Scientist: The target is a DUF3870 domain-containing protein from Bacillota.

Target sequence: MYNKNTVYVIGHGKTSNDNAITERFKIFFIGFIIDTETDEIVDIGCSTTIPTTEEFIAGIFVGRKFDKFYEDIEQEVIRRYFGSSQKAIVVAYKDALKKYQEVKEKYY

Starting minibinder sequence: SLSLEELDALEERILDRLVAIQEAIAEVLFRRLFETGDPEEKRAVRARIKEVTQTFQGRYDRVVEIFRALRQ

Computed backbone of the complex, before any changes:
Amino acid sequence: MYNKNTVYVIGHGKTSNDNAITERFKIFFIGFIIDTETDEIVDIGCSTTIPTTEEFIAGIFVGRKFDKFYEDIEQEVIRRYFGSSQKAIVVAYKDALKKYQEVKEKYY
Amino acid sequence: SLSLEELDALEERILDRLVAIQEAIAEVLFRRLFETGDPEEKRAVRARIKEVTQTFQGRYDRVVEIFRALRQ
């Protein structure tokens, strides 16, 4: 159960492939629960259904601030997540940040 | 007939619209996932997220295949 000060935003990113010969169009989604009083990421969900993968990704984001783009969060993804969705996670983070900034400006 | 540049633009526009539809569905499912405290309901919603992801992957694959054929 999330307190009344939280909001939900969703971001998406295309899975990139440096080898265009076998490239397949894929989309990765991350939903973020953000506390608008602290800008803290409270929880996440993503389009994977593998619990350990979702839990690992959550460990990079949960507890971090969502008030701006943090390069150290991006570097944690690059350094620790070696799946095909690596770049998509970073893109989804930026996309959700943009949506959160819009929510904060309009309603808070 | 359409140029390669026009085909690329049309394909991108169609895929972007499909992504927007998937995102709208994902928003509903993620909200439900976050709102429920019931572990069985969470499992059911996660199964639905997987189903939707697989369905839309098939739609993306079909669009890409159609446009690849049009370029030949």

Colleague: Every structure and every verdict on binding here comes from computation, not measurement.

Scientist: What does Ala26Met, in the binder's first helix, do?

Colleague: It ranks higher and becomes the baseline. Alanine only grazes the target's Tyr8 and Ile10, whereas methionine reaches target Phe29. A longer, flexible nonpolar side chain probably fills space beside that ring.

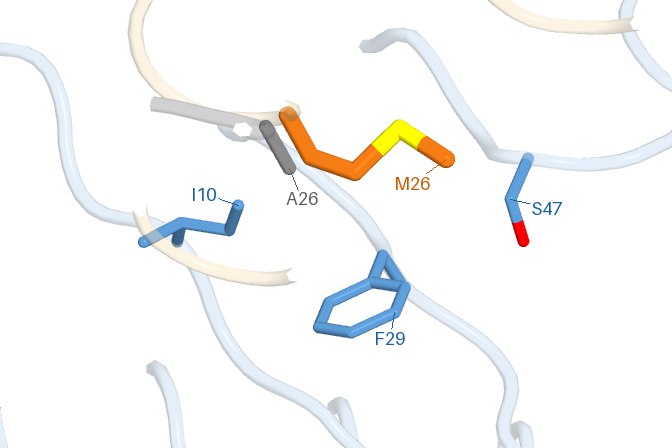
Ala26Met with target Ile10, Phe29 and Ser47, the old side chain in gray, the new in orange and target residues in blue. The close-ups each come from a single predicted structure, whose polar contacts are dashed; the description keeps to bonds found in a majority of the models.

Scientist: How about Met26Trp with Lys50Glu in the second helix?

Colleague: The modelled interaction gets weaker, so Met26 stays. Tryptophan contacts target Ile10, Phe29, Cys46 and Ser47, but binder Phe30 loses the first three, suggesting that the big ring crowds its neighbour. Glu50 meets target Thr49 as lysine does. Neither mutation can be blamed separately.

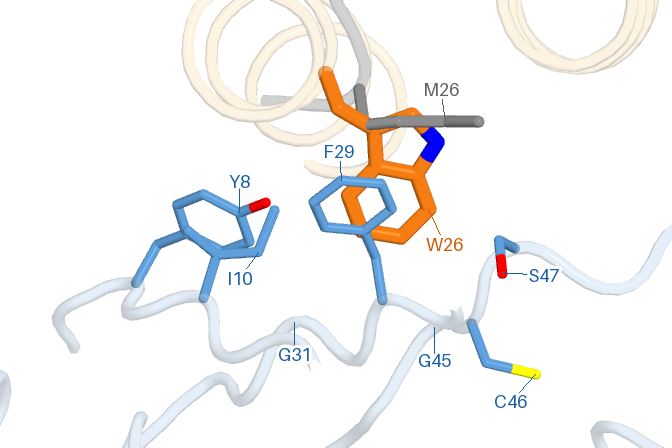
Met26Trp beside target Ile10, Phe29, Cys46 and Ser47.

Scientist: And Lys50Ala alone?

Colleague: It ranks about the same and is not kept. Alanine still touches target Thr49, while binder Met26 picks up target Ser47 and binder Phe34 picks up target Asp43. Lysine's length and charge seem dispensable here.

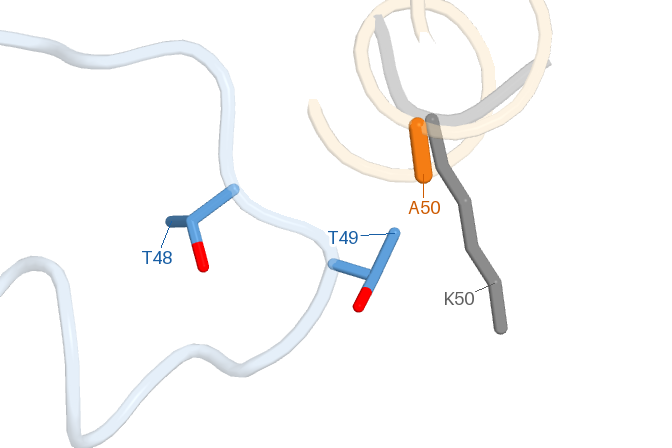
Lys50Ala with target Thr48 and Thr49.

Scientist: What happens with Glu23Asn and Tyr60Ser, one in each helix?

Colleague: They are predicted to destabilize the complex greatly, leaving no reliable binding arrangement. In the baseline, binder Glu23 lies against target Ile10 and Phe29, hydrogen-bonds to His12 and forms a salt bridge with Lys99. Binder Tyr60 covers target Phe25 and Ile27. Shortening both side chains may undermine two patches at once.

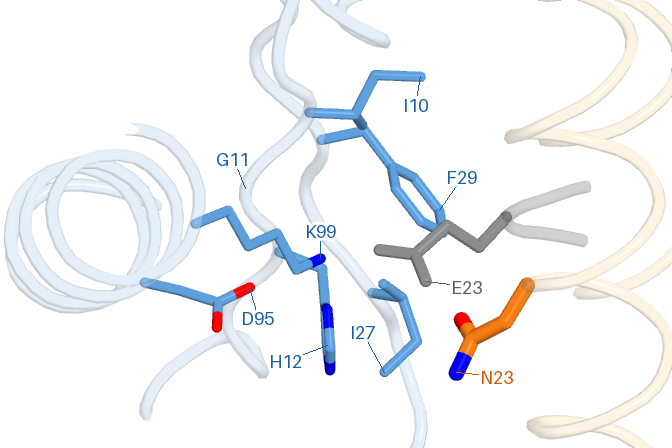
Glu23Asn among target Ile10, His12, Phe29, Asp95 and Lys99.

Scientist: The next step is Gln22Met, in the first helix.

Colleague: That ranks lower. Methionine keeps glutamine's contact with target Phe29 and adds Ile27, but binder Leu15 and Val19 both lose target Phe25, and Val19 also loses target Ile27. The new contact apparently comes at the expense of existing packing.

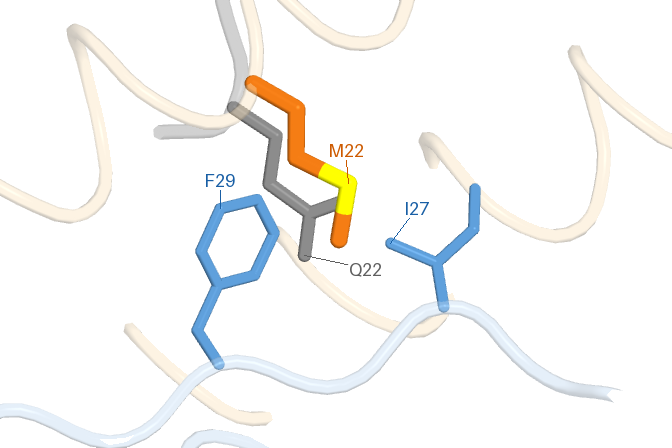
Gln22Met next to target Ile27 and Phe29.

Scientist: What about Arg31Leu with Phe34Tyr, further along that helix?

Colleague: The pair is predicted to be harmful. Leucine, like arginine, rests on target Tyr8. Binder Phe34 nestles among target Tyr2, Tyr8, Gly31, Ile33, Ile44 and Gly45, of which tyrosine retains only Ile33. Its hydroxyl may fit poorly in this largely nonpolar site, although Arg31Leu could contribute too.

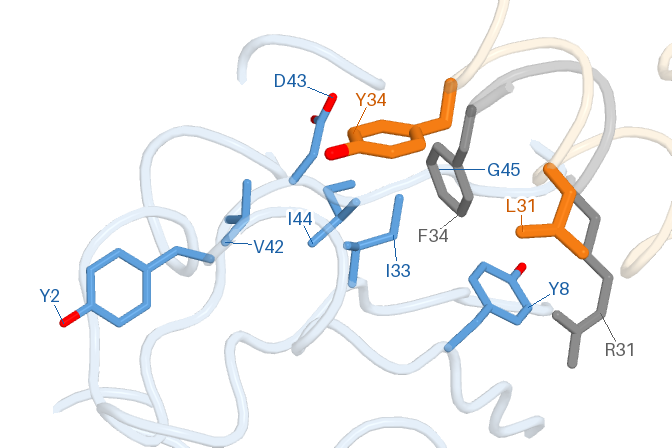
Phe34Tyr and Arg31Leu with target Tyr2, Tyr8, Ile33, Ile44 and Gly45.

Scientist: And Arg31Phe with Phe34Ile?

Colleague: This also ranks below the baseline. Binder Phe31 stays on target Tyr8. Isoleucine keeps much of the site and adds target Asp43, but both it and binder Phe30 lose target Tyr8 and Gly31. Phenylalanine's flat ring may suit position 34 better than a branched chain, though neither step isolates that position.

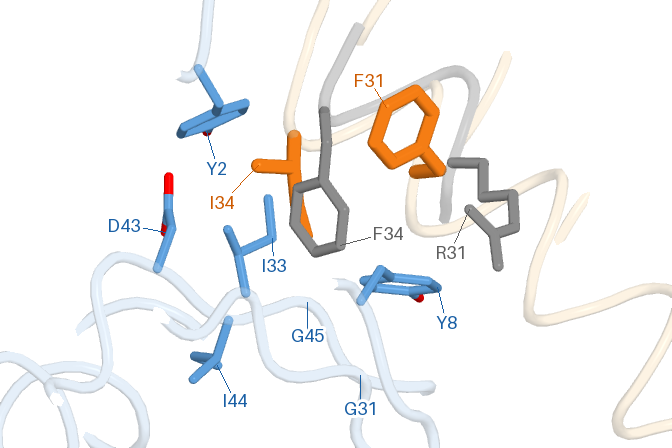
Phe34Ile and Arg31Phe with target Tyr2, Tyr8, Gly31, Ile33 and Asp43.

Scientist: How does Val19Tyr fare, earlier in the first helix?

Colleague: The modelled interaction gets much weaker, and the binder cannot be placed with confidence. Valine fits against target His12, Phe25 and Ile27, where there is probably too little room for tyrosine.

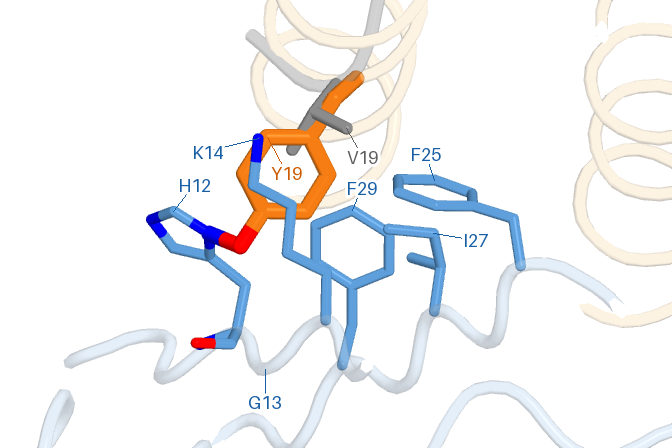
Val19Tyr near target His12, Phe25 and Ile27.

Scientist: What does Phe30Leu do in the same helix?

Colleague: It is predicted to be harmless but no better, so Phe30 stays. The ring spans target Tyr8, Ile10, Phe29, Ile30, Gly31, Gly45 and Cys46; leucine retains Tyr8, Gly45 and Cys46. Neighbours may compensate: binder Met26 reaches target Ser47, and binder Glu27 gains contact with target Ile10 and a hydrogen bond from its backbone to target Tyr8.

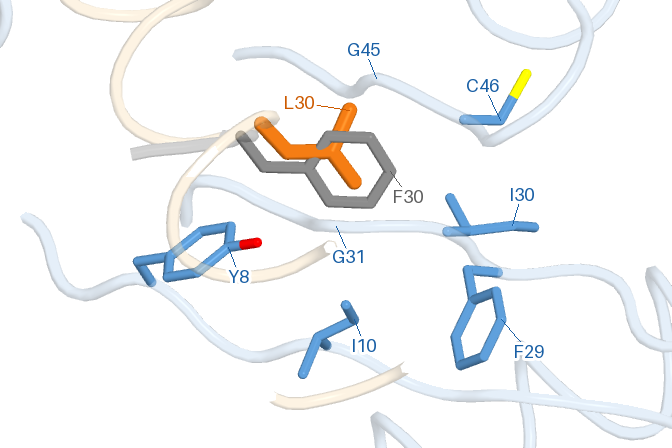
Phe30Leu against target Tyr8, Ile10, Phe29, Gly45 and Cys46.

Scientist: And Gln57Tyr, in the second helix?

Colleague: It ranks far lower, with no trustworthy placement on the target. Glutamine leans on target Arg24 and hydrogen-bonds to the backbone of target Phe25. A bulky, rigid tyrosine probably cannot reproduce that geometry.

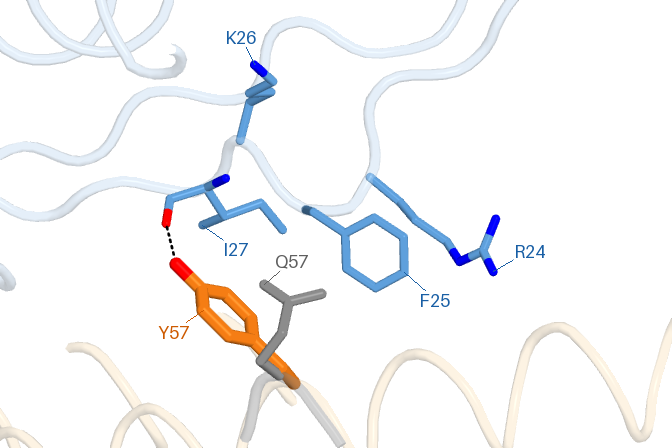
Gln57Tyr beside target Arg24 and Phe25.

Scientist: Suppose Glu23Asn comes with Thr36Met, in the binder's loop.

Colleague: Together they are predicted to destabilize the complex. Asparagine keeps the hydrogen bond to target His12 and contact with Phe29, but loses Ile10 and the Lys99 salt bridge. Binder Glu27 also leaves target Tyr8. Thr36 only brushes target Met1, and its replacement finds no lasting partner. The losses at position 23 are a plausible cause, though not an isolated one.

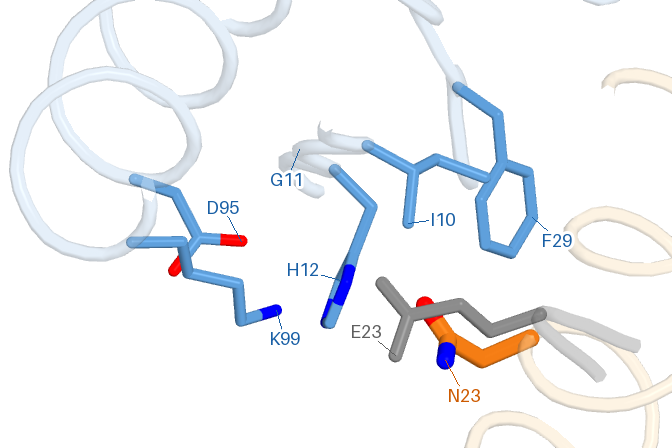
Glu23Asn with target Ile10, His12, Phe29 and Lys99.

Scientist: What about Thr53Ile, in the second helix?

Colleague: The modelled interaction is essentially unchanged, and the baseline stands. Isoleucine settles against target Ser47, which threonine hardly reaches. Binder Val19 gains target Phe29 and binder Met26 gains target Ser47, so added contacts need not mean a better rank.

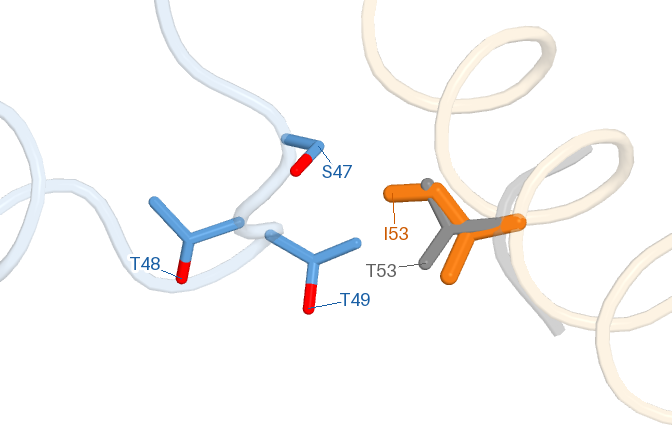
Thr53Ile alongside target Ser47, Thr48 and Thr49.

Scientist: Back in the first helix, what does Arg31Gly do?

Colleague: It ranks level with the baseline and is not carried forward. Glycine gives up nearly all of arginine's contact with target Tyr8, while the backbone of binder Glu27 gains a hydrogen bond to that tyrosine. The arginine side chain appears to matter little.

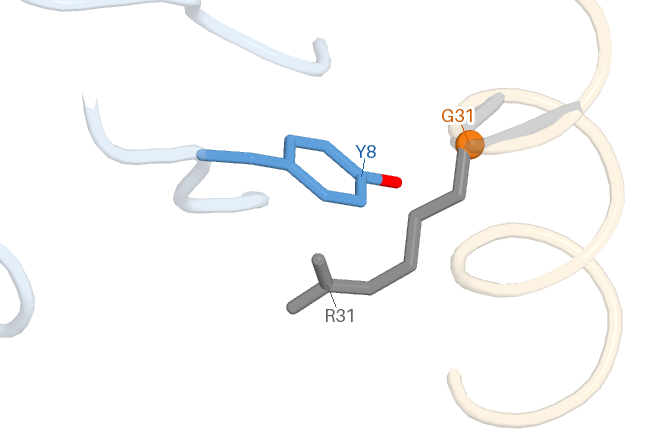
Arg31Gly next to target Tyr8.

Scientist: And Glu23Thr together with Phe30Met?

Colleague: That combination is predicted to be harmful. Threonine holds only target Phe29, losing Ile10 and the polar links to His12 and Lys99. Methionine keeps target Phe29, Gly45 and Cys46 and adds Ser47, but leaves Tyr8, Ile10, Ile30 and Gly31. Either set of losses could be responsible.

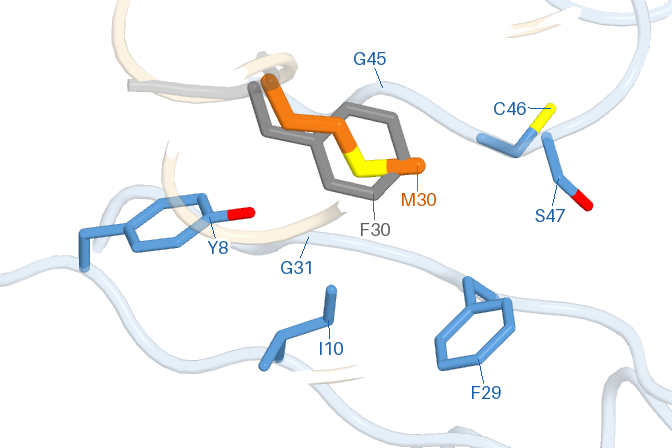
Phe30Met among target Tyr8, Phe29, Gly45, Cys46 and Ser47.

Scientist: How about Glu27Asp, in the first helix, with Lys50Ala?

Colleague: The modelled interaction gets much stronger, and both mutations join Met26 in the baseline. Glutamate simply rests on target Tyr8; aspartate also hydrogen-bonds to it, perhaps because the shorter chain positions its carboxylate better. Ala50 still meets target Thr49. Binder Val19, Met26 and Phe34 gain target Phe29, Ser47 and Asp43, respectively. Since Lys50Ala alone is neutral, Glu27Asp probably drives the gain, though the two may cooperate.

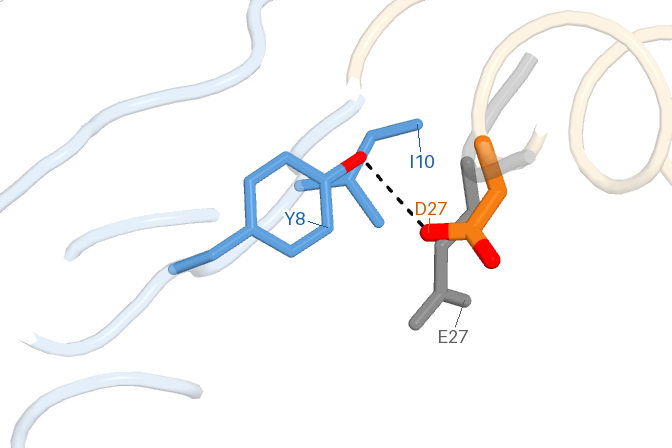
Glu27Asp with target Tyr8 and Ile10.

Scientist: From there, what do Asp27Leu and Phe30Pro do?

Colleague: They rank far lower, and the prediction settles on no dependable complex. Leucine's side chain cannot hydrogen-bond to target Tyr8. Proline removes the ring that spans the target's strands and may also distort the binder's helix. Their effects cannot be separated.

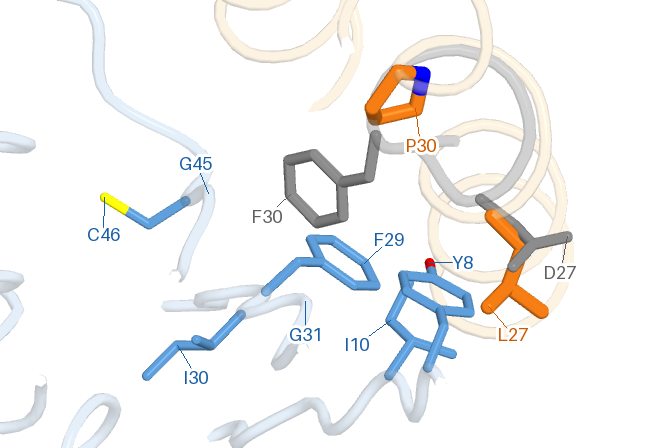
Phe30Pro and Asp27Leu, laid onto the baseline's pose, with target Tyr8, Ile10, Phe29 and Cys46.

Scientist: What about Leu33Val, late in the first helix?

Colleague: It is predicted to destabilize the complex. Leucine only skims target Gly45 and Glu54, and valine makes no consistent contact, so the contacts explain little. Valine's poorer fit to helices is one possibility.

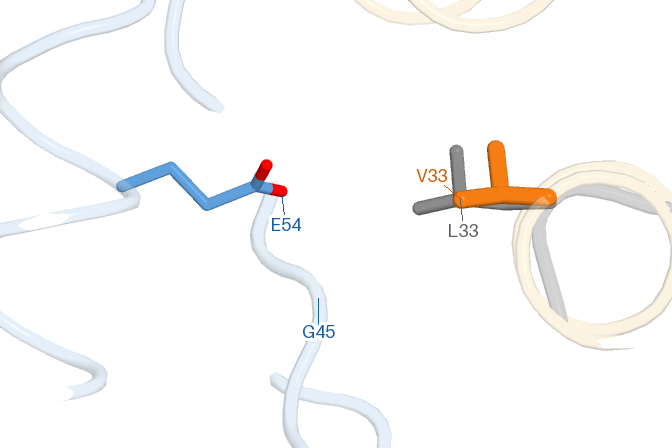
Leu33Val near target Gly45 and Glu54.

Scientist: And Phe30Asn?

Colleague: It is predicted to be very harmful, leaving the binder's position uncertain. A small polar amide replaces the ring lying across target Tyr8, Ile10, Phe29 and their neighbours. Given that leucine is tolerated in the earlier baseline, this site seems to need nonpolar bulk more than aromaticity.

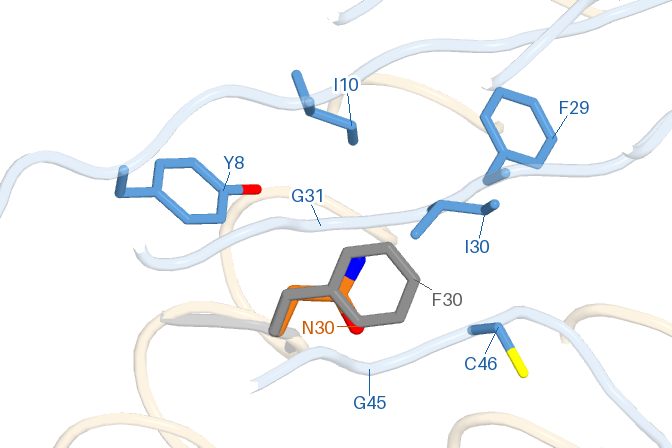
Phe30Asn, laid onto the baseline's pose, with target Tyr8, Ile10, Phe29 and Cys46.

Scientist: Which design is best overall?

Colleague: The one carrying Ala26Met, Glu27Asp and Lys50Ala. It ranks far higher than the start, and its interface is predicted with confidence.

Its sequence: SLSLEELDALEERILDRLVAIQEAIMDVLFRRLFETGDPEEKRAVRARIAEVTQTFQGRYDRVVEIFRALRQ

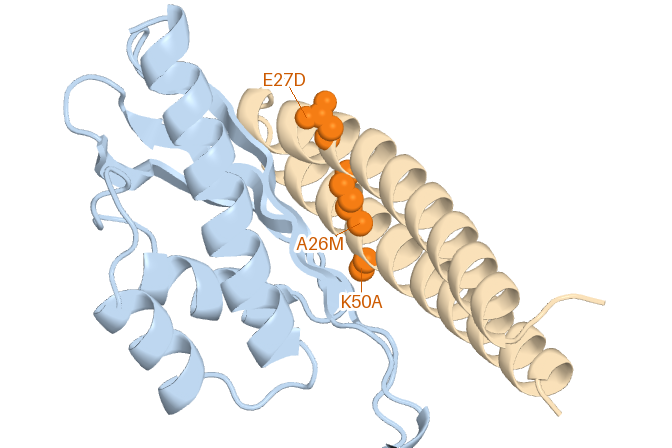
The whole final complex, with the target pale blue, the binder pale orange and side chains that differ from the start as orange spheres.

Scientist: So what does this target want from a binder?

Colleague: The predictions favor a helix laying well-sized nonpolar side chains across the target's strands: compact Val19, flexible Met26, phenylalanine or leucine at 30, and probably phenylalanine at 34. Around these they favor precise polar partners: binder Asp27 for target Tyr8, binder Gln57 for the backbone of target Phe25 and, judging from paired mutations, binder Glu23 for target His12 and Lys99. Binder positions 31, 50 and 53 each tolerate a substitution.

They disfavor tyrosine at binder positions 19 and 57, asparagine at 30, methionine at 22 and valine at 33. Tryptophan at 26 and proline at 30 also look risky, though each appears only alongside another mutation. Above all, they favor additions that leave the neighbouring packing intact.